Substitutions in a minibinder against a tRNA adenosine deaminase

The target was a tRNA-specific adenosine deaminase from Eubacteriales, a member of an enzyme family that converts adenosine to inosine in tRNA. The site lay along a helix near its C-terminus, where basic and hydrophobic side chains intermingle, and extended onto neighboring loops.

Target sequence: MTDEEIMRRCIALAEKATENGDVPVGAVVVRRSSGEIVGEGYNRREADGCSLAHAELMAIKQASETLGGWHLTDCALYVTLEPCAMCAGAVINSRVDEVIWGASDPRFGACGSKIDLFSLGFNHTPAVRSGVLADECAALLKSFFRKLRERGKRRSRGGDVND

Starting binder, 90 residues: GVEARRKEIAEMEEELAEVQEDYSKYPLDEKEALEWIEKQVKENPEKFGEGDIRPFMVYIDYAVDYLILMEHMLKEAEEKLEEELAEEAQ

Modelled complex:
């Protein structure tokens, strides 16, 4: 599978997140030597009521289960949105060899936008690539927020300040 | 080309201004938003139930996400325009 084909799988996963009102972020872990997807995830912060329920952590956890261990050498993480500090730390802790994302995250991105966690000299540094289907990944996020705003406007016209 | 990019930027600027106006009625800084909603709950308890402010705080958080994303997309489009203008000058 090409980078774009893998990222399209991440986008499809991201769309599942919207079914529960979650920001559309999707991720997969690929075993680099085989090209096999060994873990998948999508954002579930709202669905699970849990701030730890990020797409990347779900995918990394599944990859560890599939491969039978916590050490994810020979793996690449693909994700639609630049990882935050929590997920970048998970990449370091799990020894994932490569991280590839679509859209940059100017607010929380910890792989070069807000900070660069991988430049701090930890005992593990993944290879990084960005911009795979970047415009499409960003458009997915924008579409979600636009719909959420439109729903809020309809409820505000009904007089509820909390909409 | 350059002309298409200029049109895209103008459309993004107009949309961003509309979204900024919609959210201008609320403080968007997290601390200020918290203080604001706590005051609203205190002054209008019948409107906000037993002071559950969490839906409002989530709404503000998503508003900030949207504005930051749009500002970032606009900045990227402006950088692409600069590159395209430099290419035309060569």
């Amino acid at each position: 599978m090409t980078d774009e084909e893998i990222m399209r799988r991440c986008i499809a996963l991201a769309e599942k997140a919207t079914e529960n009102g979650d920001v559309p972020v999707g991720a997969v872990v690929v075993r680099r030597s085989s090209g096999e997807i060994v873990g998948e995830g999508y954002n579930r912060r709202e669905a699970d009521g849990c701030s730890l329920a990020h797409a990347e952590l779900m995918a990394i956890k599944q990859a560890s289960e599939t491969l039978g261990g916590w050490h994810l050498t020979d793996c690449a993480l693909y994700v639609t949105l630049e990882p935050c500090a929590m997920c970048a730390g998970a990449v370091i802790n799990s020894r994932v060899d490569e991280v590839i994302w679509g859209a940059s995250d100017p607010r929380f991105g910890a792989c070069g936008s807000k900070i660069d966690l991988f430049s701090l000299g930890f005992n593990h540094t993944p290879a990084v690539r960005s911009g795979v289907l970047a415009d499409e990944c960003a458009a997915l996020l924008k579409s979600f927020f636009r719909k959420l705003r439109e729903r809020g406007k309809r409820r505000s016209r009904g007089g509820d300040v909390n909409d | 080309g350059v002309e298409a990019r200029r049109k895209e930027i103008a459309e993004m600027e107009e949309e961003l201004a509309e979204v900024q106006e919609d959210y201008s009625k609320y403080p968007l800084d997290e601390k200020e938003a918290l203080e604001w909603i706590e005051k609203q709950v205190k002054e209008n308890p019948e409107k906000f139930g037993e002071g559950d402010i969490r839906p409002f705080m989530v709404y503000i958080d998503y508003a900030v996400d949207y504005l930051i994303l749009m500002e970032h997309m606009l900045k990227e489009a402006e950088e692409k325009l600069e590159e395209e203008l430099a290419e035309e000058a060569q």

The starting design faced the site mainly with its third helix, assisted by its first. All structures and binding outcomes here were computed, and none came from experiment. Each variant was built on the best design so far and compared with it, and every substitution was in the binder.

1. The first variant was E15Q/Y62S. E15 had formed salt bridges with target K142 and R146, while Y62 lay against target V23, F145 and L148 and hydrogen-bonded to R45 and E46. The variant was far inferior by the score and was dropped. No reliable complex emerged. Losing a charge pair, a large buried ring or both could have been responsible.

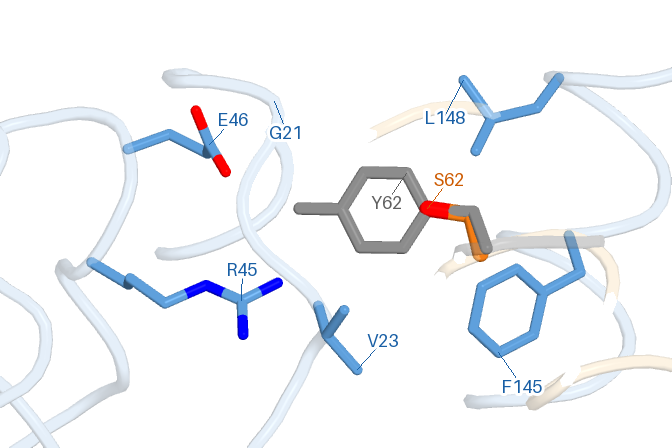
Y62S is shown with target V23, R45, E46, F145 and L148, with the old side chain in gray, the new one in orange and target residues in blue. Throughout, dashed lines are the polar contacts of just the one model drawn; the description keeps to bonds found in a majority of the models.

2. Y59R/K80Y changed Y59, which had no persistent target contact, and K80, which paired with target D135. The calculation disfavored it, and its position on the target was uncertain. The lost salt bridge may have mattered, as may the extra positive charge at 59 near a basic site.

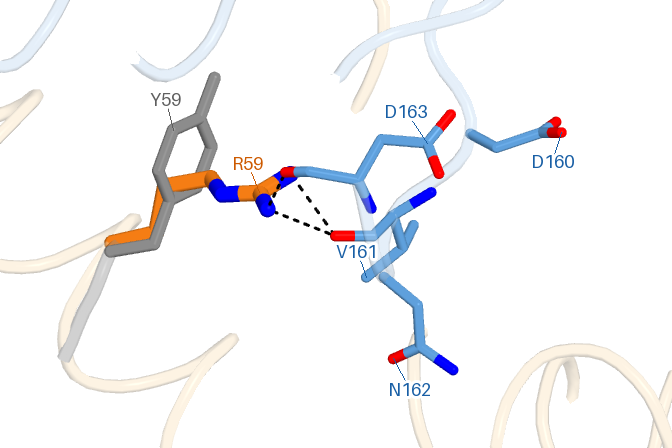
Y59R is shown with target D160, V161, N162 and D163.

3. E15L/L69W replaced the glutamate that paired with target K142 and R146, and a leucine nestled among target L141, K142 and F145. It was predicted to weaken binding greatly, and gave no dependable pose. Leucine cannot form salt bridges, and tryptophan may have been a poor fit at 69, but the two effects were not separated.

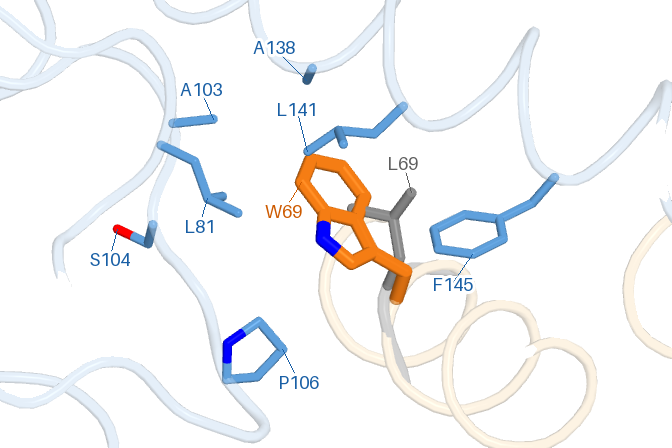
L69W is shown with nearby target residues, including P106, A138, L141 and F145.

4. H72I altered only the histidine that rested on target P106. The calculation strongly disfavored it and could not place the binder with confidence. Flat rings often stack well on proline, so a β-branched isoleucine probably offered the wrong shape, besides being less suited to a helix.

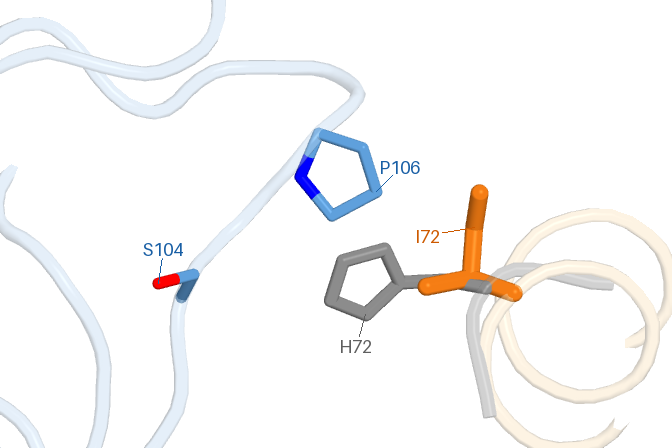
H72I is shown with target S104 and P106.

5. In D22K/Y26R, the original D22 had salt bridges to target R149 and K153, and Y26 only grazed target V161. By the score this variant was much inferior, with no settled binding mode. Reversing the charge at 22 likely turned attraction into repulsion, although the added arginine could also have contributed.

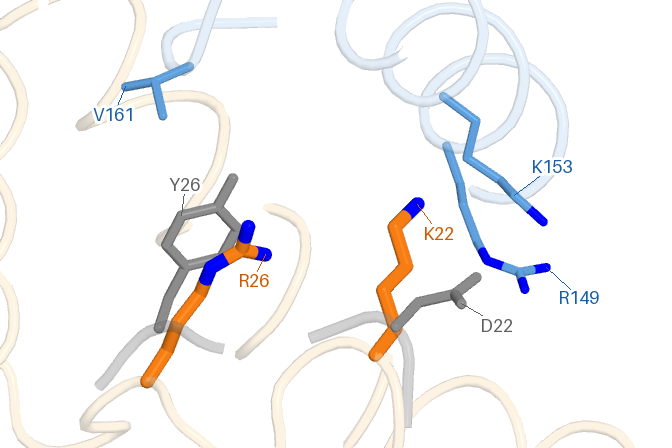
D22K/Y26R is shown superimposed on the earlier design's pose, with target R149, K153 and V161.

6. V64A/K80I changed the valine that leaned on target R107 and the lysine paired with target D135. A large loss of binding was predicted, and the complex was poorly defined. Alanine offers less surface to the arginine's aliphatic stem, and isoleucine cannot pair with aspartate. Either could explain the result.

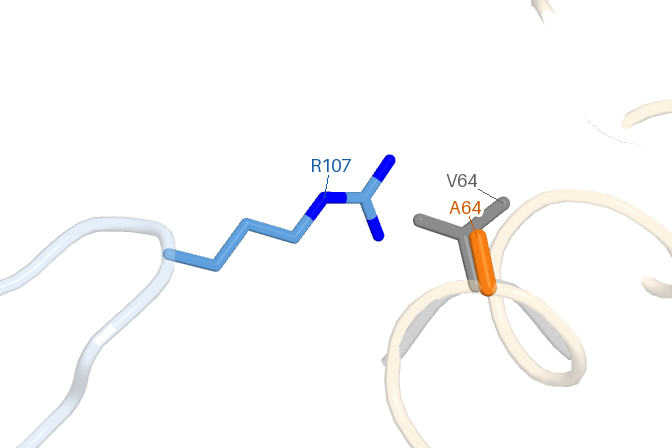
V64A is shown with target R107.

7. V19Q/V58N/V64W replaced three valines: V19 touched target R149, V58 brushed target E46, and V64 touched target R107. The variant was heavily disfavored by the calculation, which found no trustworthy arrangement of the two chains. Added polarity at 19 and 58 or crowding at 64 were possible causes. The starting design remained the best so far.

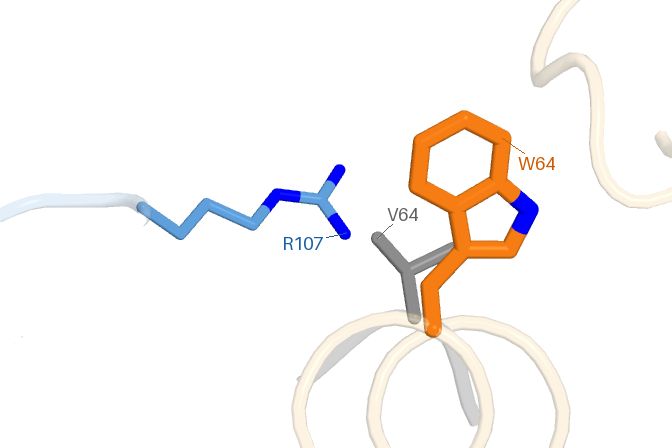
V64W is shown with target R107.

8. D65S/I68M changed two residues beside the target's P106–R107 loop. D65 had contacted target F145 and R107, forming a salt bridge with the latter, and I68 lay on P106 and R107. This variant was superior by the score and became the best design so far. S65 hydrogen-bonded to R107 and still touched F145, while M68 kept both of the isoleucine's partners. A small neutral residue may have been easier to bury beside phenylalanine, and flexible methionine may have followed the loop more closely. Neither was tested alone.

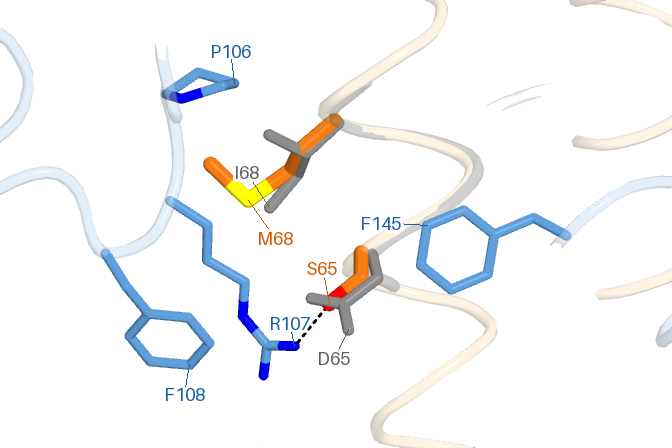
D65S/I68M is shown with target P106, R107, F108 and F145.

9. Y26K/L69M exchanged the tyrosine in marginal contact with target V161 and the leucine set against target L141, K142 and F145. It was predicted to weaken binding sharply and was not kept. The binder's placement became unreliable. Position 69 may have needed leucine's particular shape, or another positive charge may have been unwelcome.

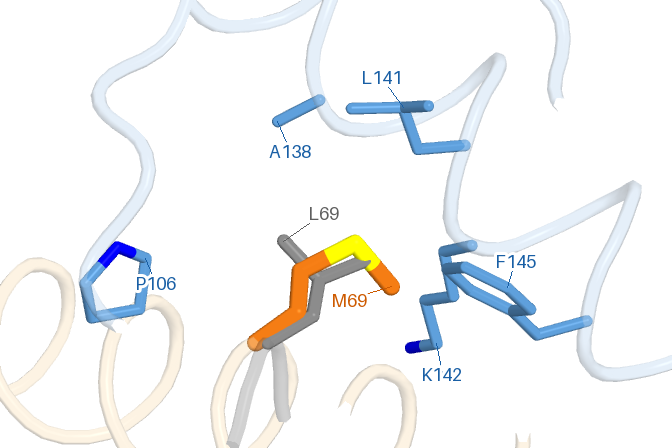
L69M is shown with target P106, A138, L141, K142 and F145.

10. Y66E/H72F/M73E changed three positions on the third helix. Y66 had lain against target F145, R146 and R149, H72 against P106, and M73 against A138 and K142. The score was essentially unchanged, so the variant was not adopted. E66 touched F145 and formed a salt bridge with R149, F72 covered S104 and P106, and E73 paired with K142. Elsewhere, binder D22 gained close contact with target R149, binder K25 hydrogen-bonded to target S156, and binder Y59 met target G152. However, binder E15 lost its salt bridge to K142, and binder L69 lost contact with F145. Gains and losses may have cancelled.

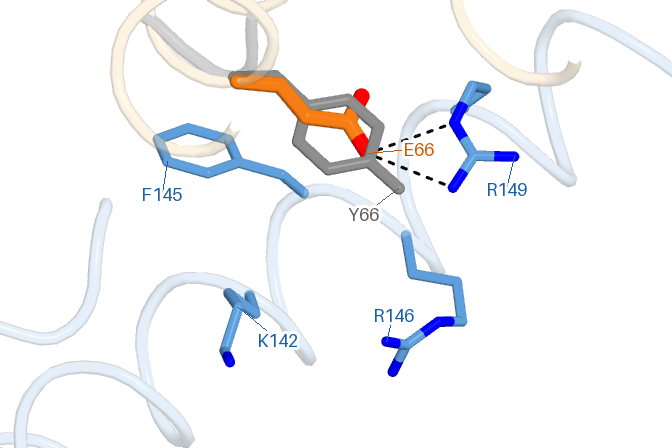
Y66E is shown with target K142, F145, R146 and R149.

11. K47Y altered a loop lysine that only skimmed target N162. The calculation showed no real preference, and K47 was retained. The tyrosine made no lasting target contact, consistent with a position outside the working interface.

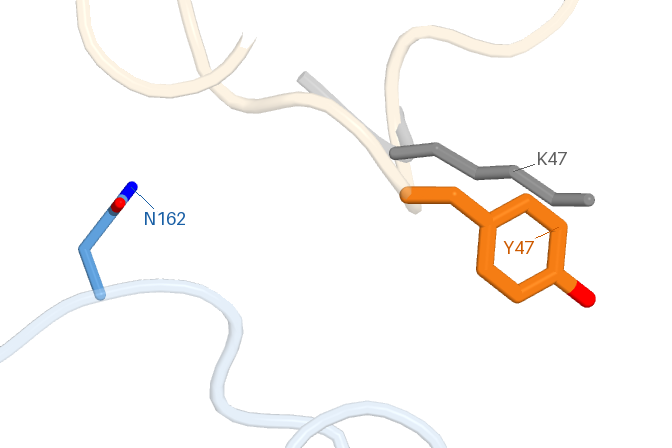
K47Y is shown with target N162.

12. Y66E was tried alone, replacing the ring that lay on target F145, R146 and R149. It was predicted to strengthen binding and was carried forward with D65S/I68M. E66 gave up R146 but still touched F145 and R149, now with a salt bridge to R149, and binder D22 also settled against that arginine. The benefit probably came from matching the basic helix with a negative charge while preserving some nonpolar contact.

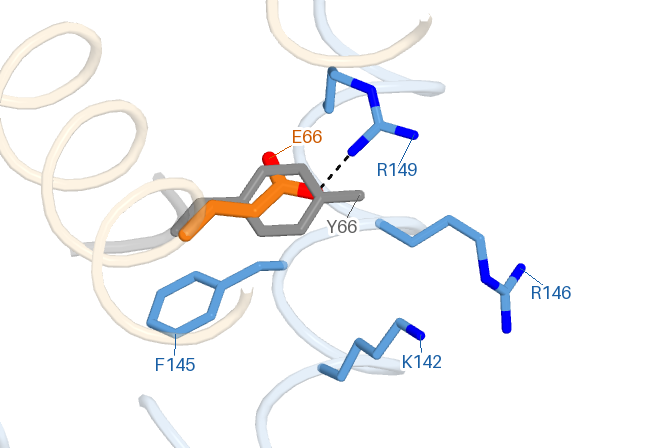
Y66E is shown with target K142, F145, R146 and R149.

13. In R54H/H72F/M73E, the original R54 had no consistent target partner, H72 touched target P106, and M73 touched target A138 and K142. The calculation favored the variant, and all three substitutions were kept. H54 hydrogen-bonded to target E46, F72 spanned S104 and P106, and E73 formed a salt bridge with K142. Binder Y62 traded its hydrogen bond to E46 for one to the backbone of target G21, and gained contact with F144. The binder's E15 again lost K142, and its L69 lost F145. This sequence differed from variant 10 only by R54H, which pointed to the histidine as useful in this background, perhaps through its new hydrogen bond. H72F and M73E had no demonstrated benefit of their own.

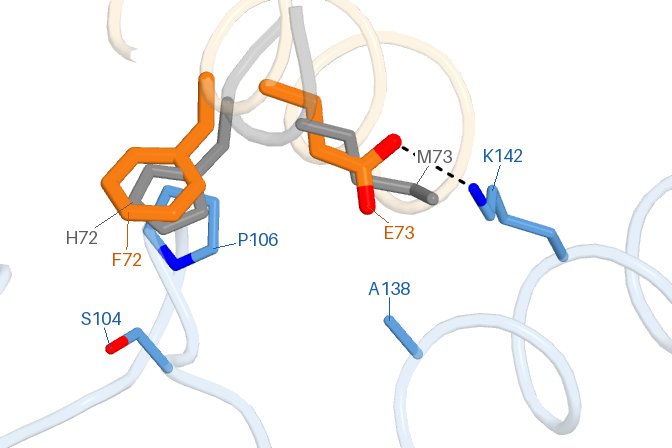
H72F and M73E are shown with target S104, P106, A138 and K142.

14. Y62R replaced the tyrosine that hydrogen-bonded to the target's G21 backbone and sat among target V23, F144, F145 and L148. The variant proved far inferior by the score and was discarded. R62 kept all those partners, and the only contact lost was the close packing of binder E66 on target R149, so the contacts did not explain the size of the drop. Burying a charge in a hydrophobic pocket suited to an aromatic ring was a plausible cause.

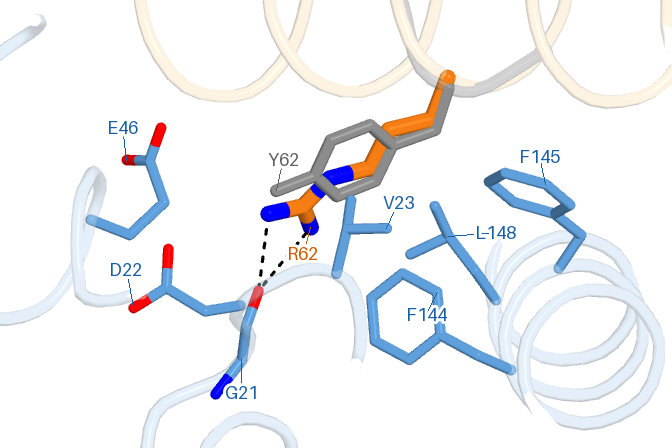
Y62R is shown with target G21, V23, F144, F145 and L148.

15. V19Q/L69I changed the valine touching target R149 and the leucine touching target L141 and K142. Binding was predicted to weaken substantially, and neither substitution was kept. Q19 still touched R149, but binder D22 lost both its packing and its salt bridge with that arginine. I69 contacted target P106, L141 and F145 but no longer K142. Glutamine may have disturbed the arrangement around R149, or isoleucine may have shifted the helix.

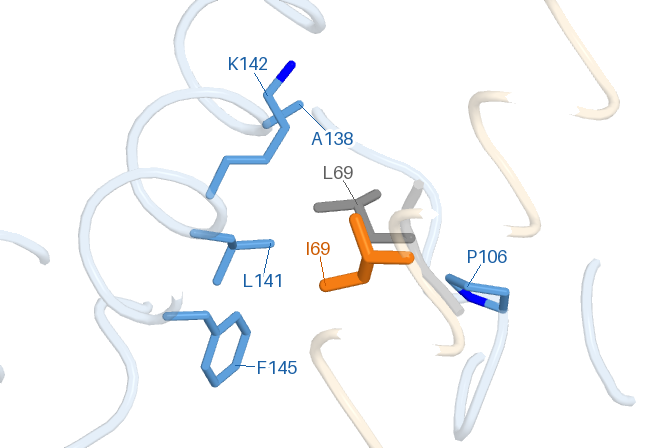
L69I is shown with target P106, A138, L141, K142 and F145.

The best design overall was variant 13, carrying R54H/D65S/Y66E/I68M/H72F/M73E. It was far superior to the start by the score, and its interface was predicted with confidence.

Final binder: GVEARRKEIAEMEEELAEVQEDYSKYPLDEKEALEWIEKQVKENPEKFGEGDIHPFMVYIDYAVSELMLMEFELKEAEEKLEEELAEEAQ

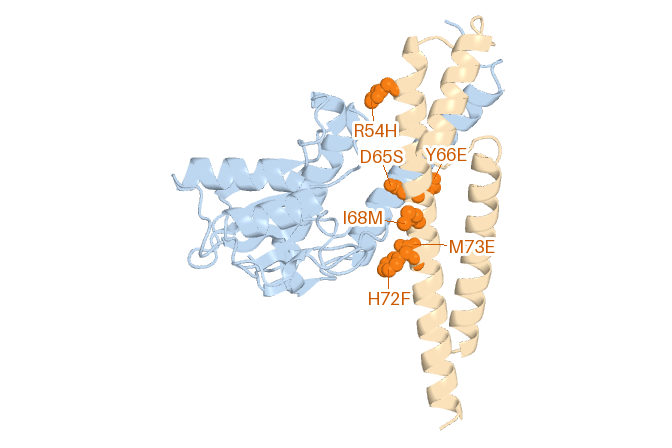
The final complex is shown with the target in pale blue, the binder in pale orange and the side chains that differ from the start as orange spheres.

For this target, the predictions favored a hydrophobic core bordered by acidic side chains. The core was binder Y62 among target V23, F144, F145 and L148, with leucine at 69 against target L141 and K142. Along the target's P106–R107 loop, they favored valine at 64, serine at 65 together with methionine at 68, and a ring at 72, either histidine or phenylalanine. At the border, binder D22 paired with target R149 and K153, E66 with R149, D61 with R45 and R107, E73 with K142, and D52 with R155. Of these acids, only E66 was shown to help by a single substitution. Valine at 19 beside target R149 and histidine at 54 beside target E46 completed the favored pattern.

The clearest choices to avoid were arginine at 62 and isoleucine at 72, each strongly disfavored alone. The predictions also argued against adding positive charge opposite the basic helix or replacing V19, V64 or L69, though that evidence came only from combined substitutions.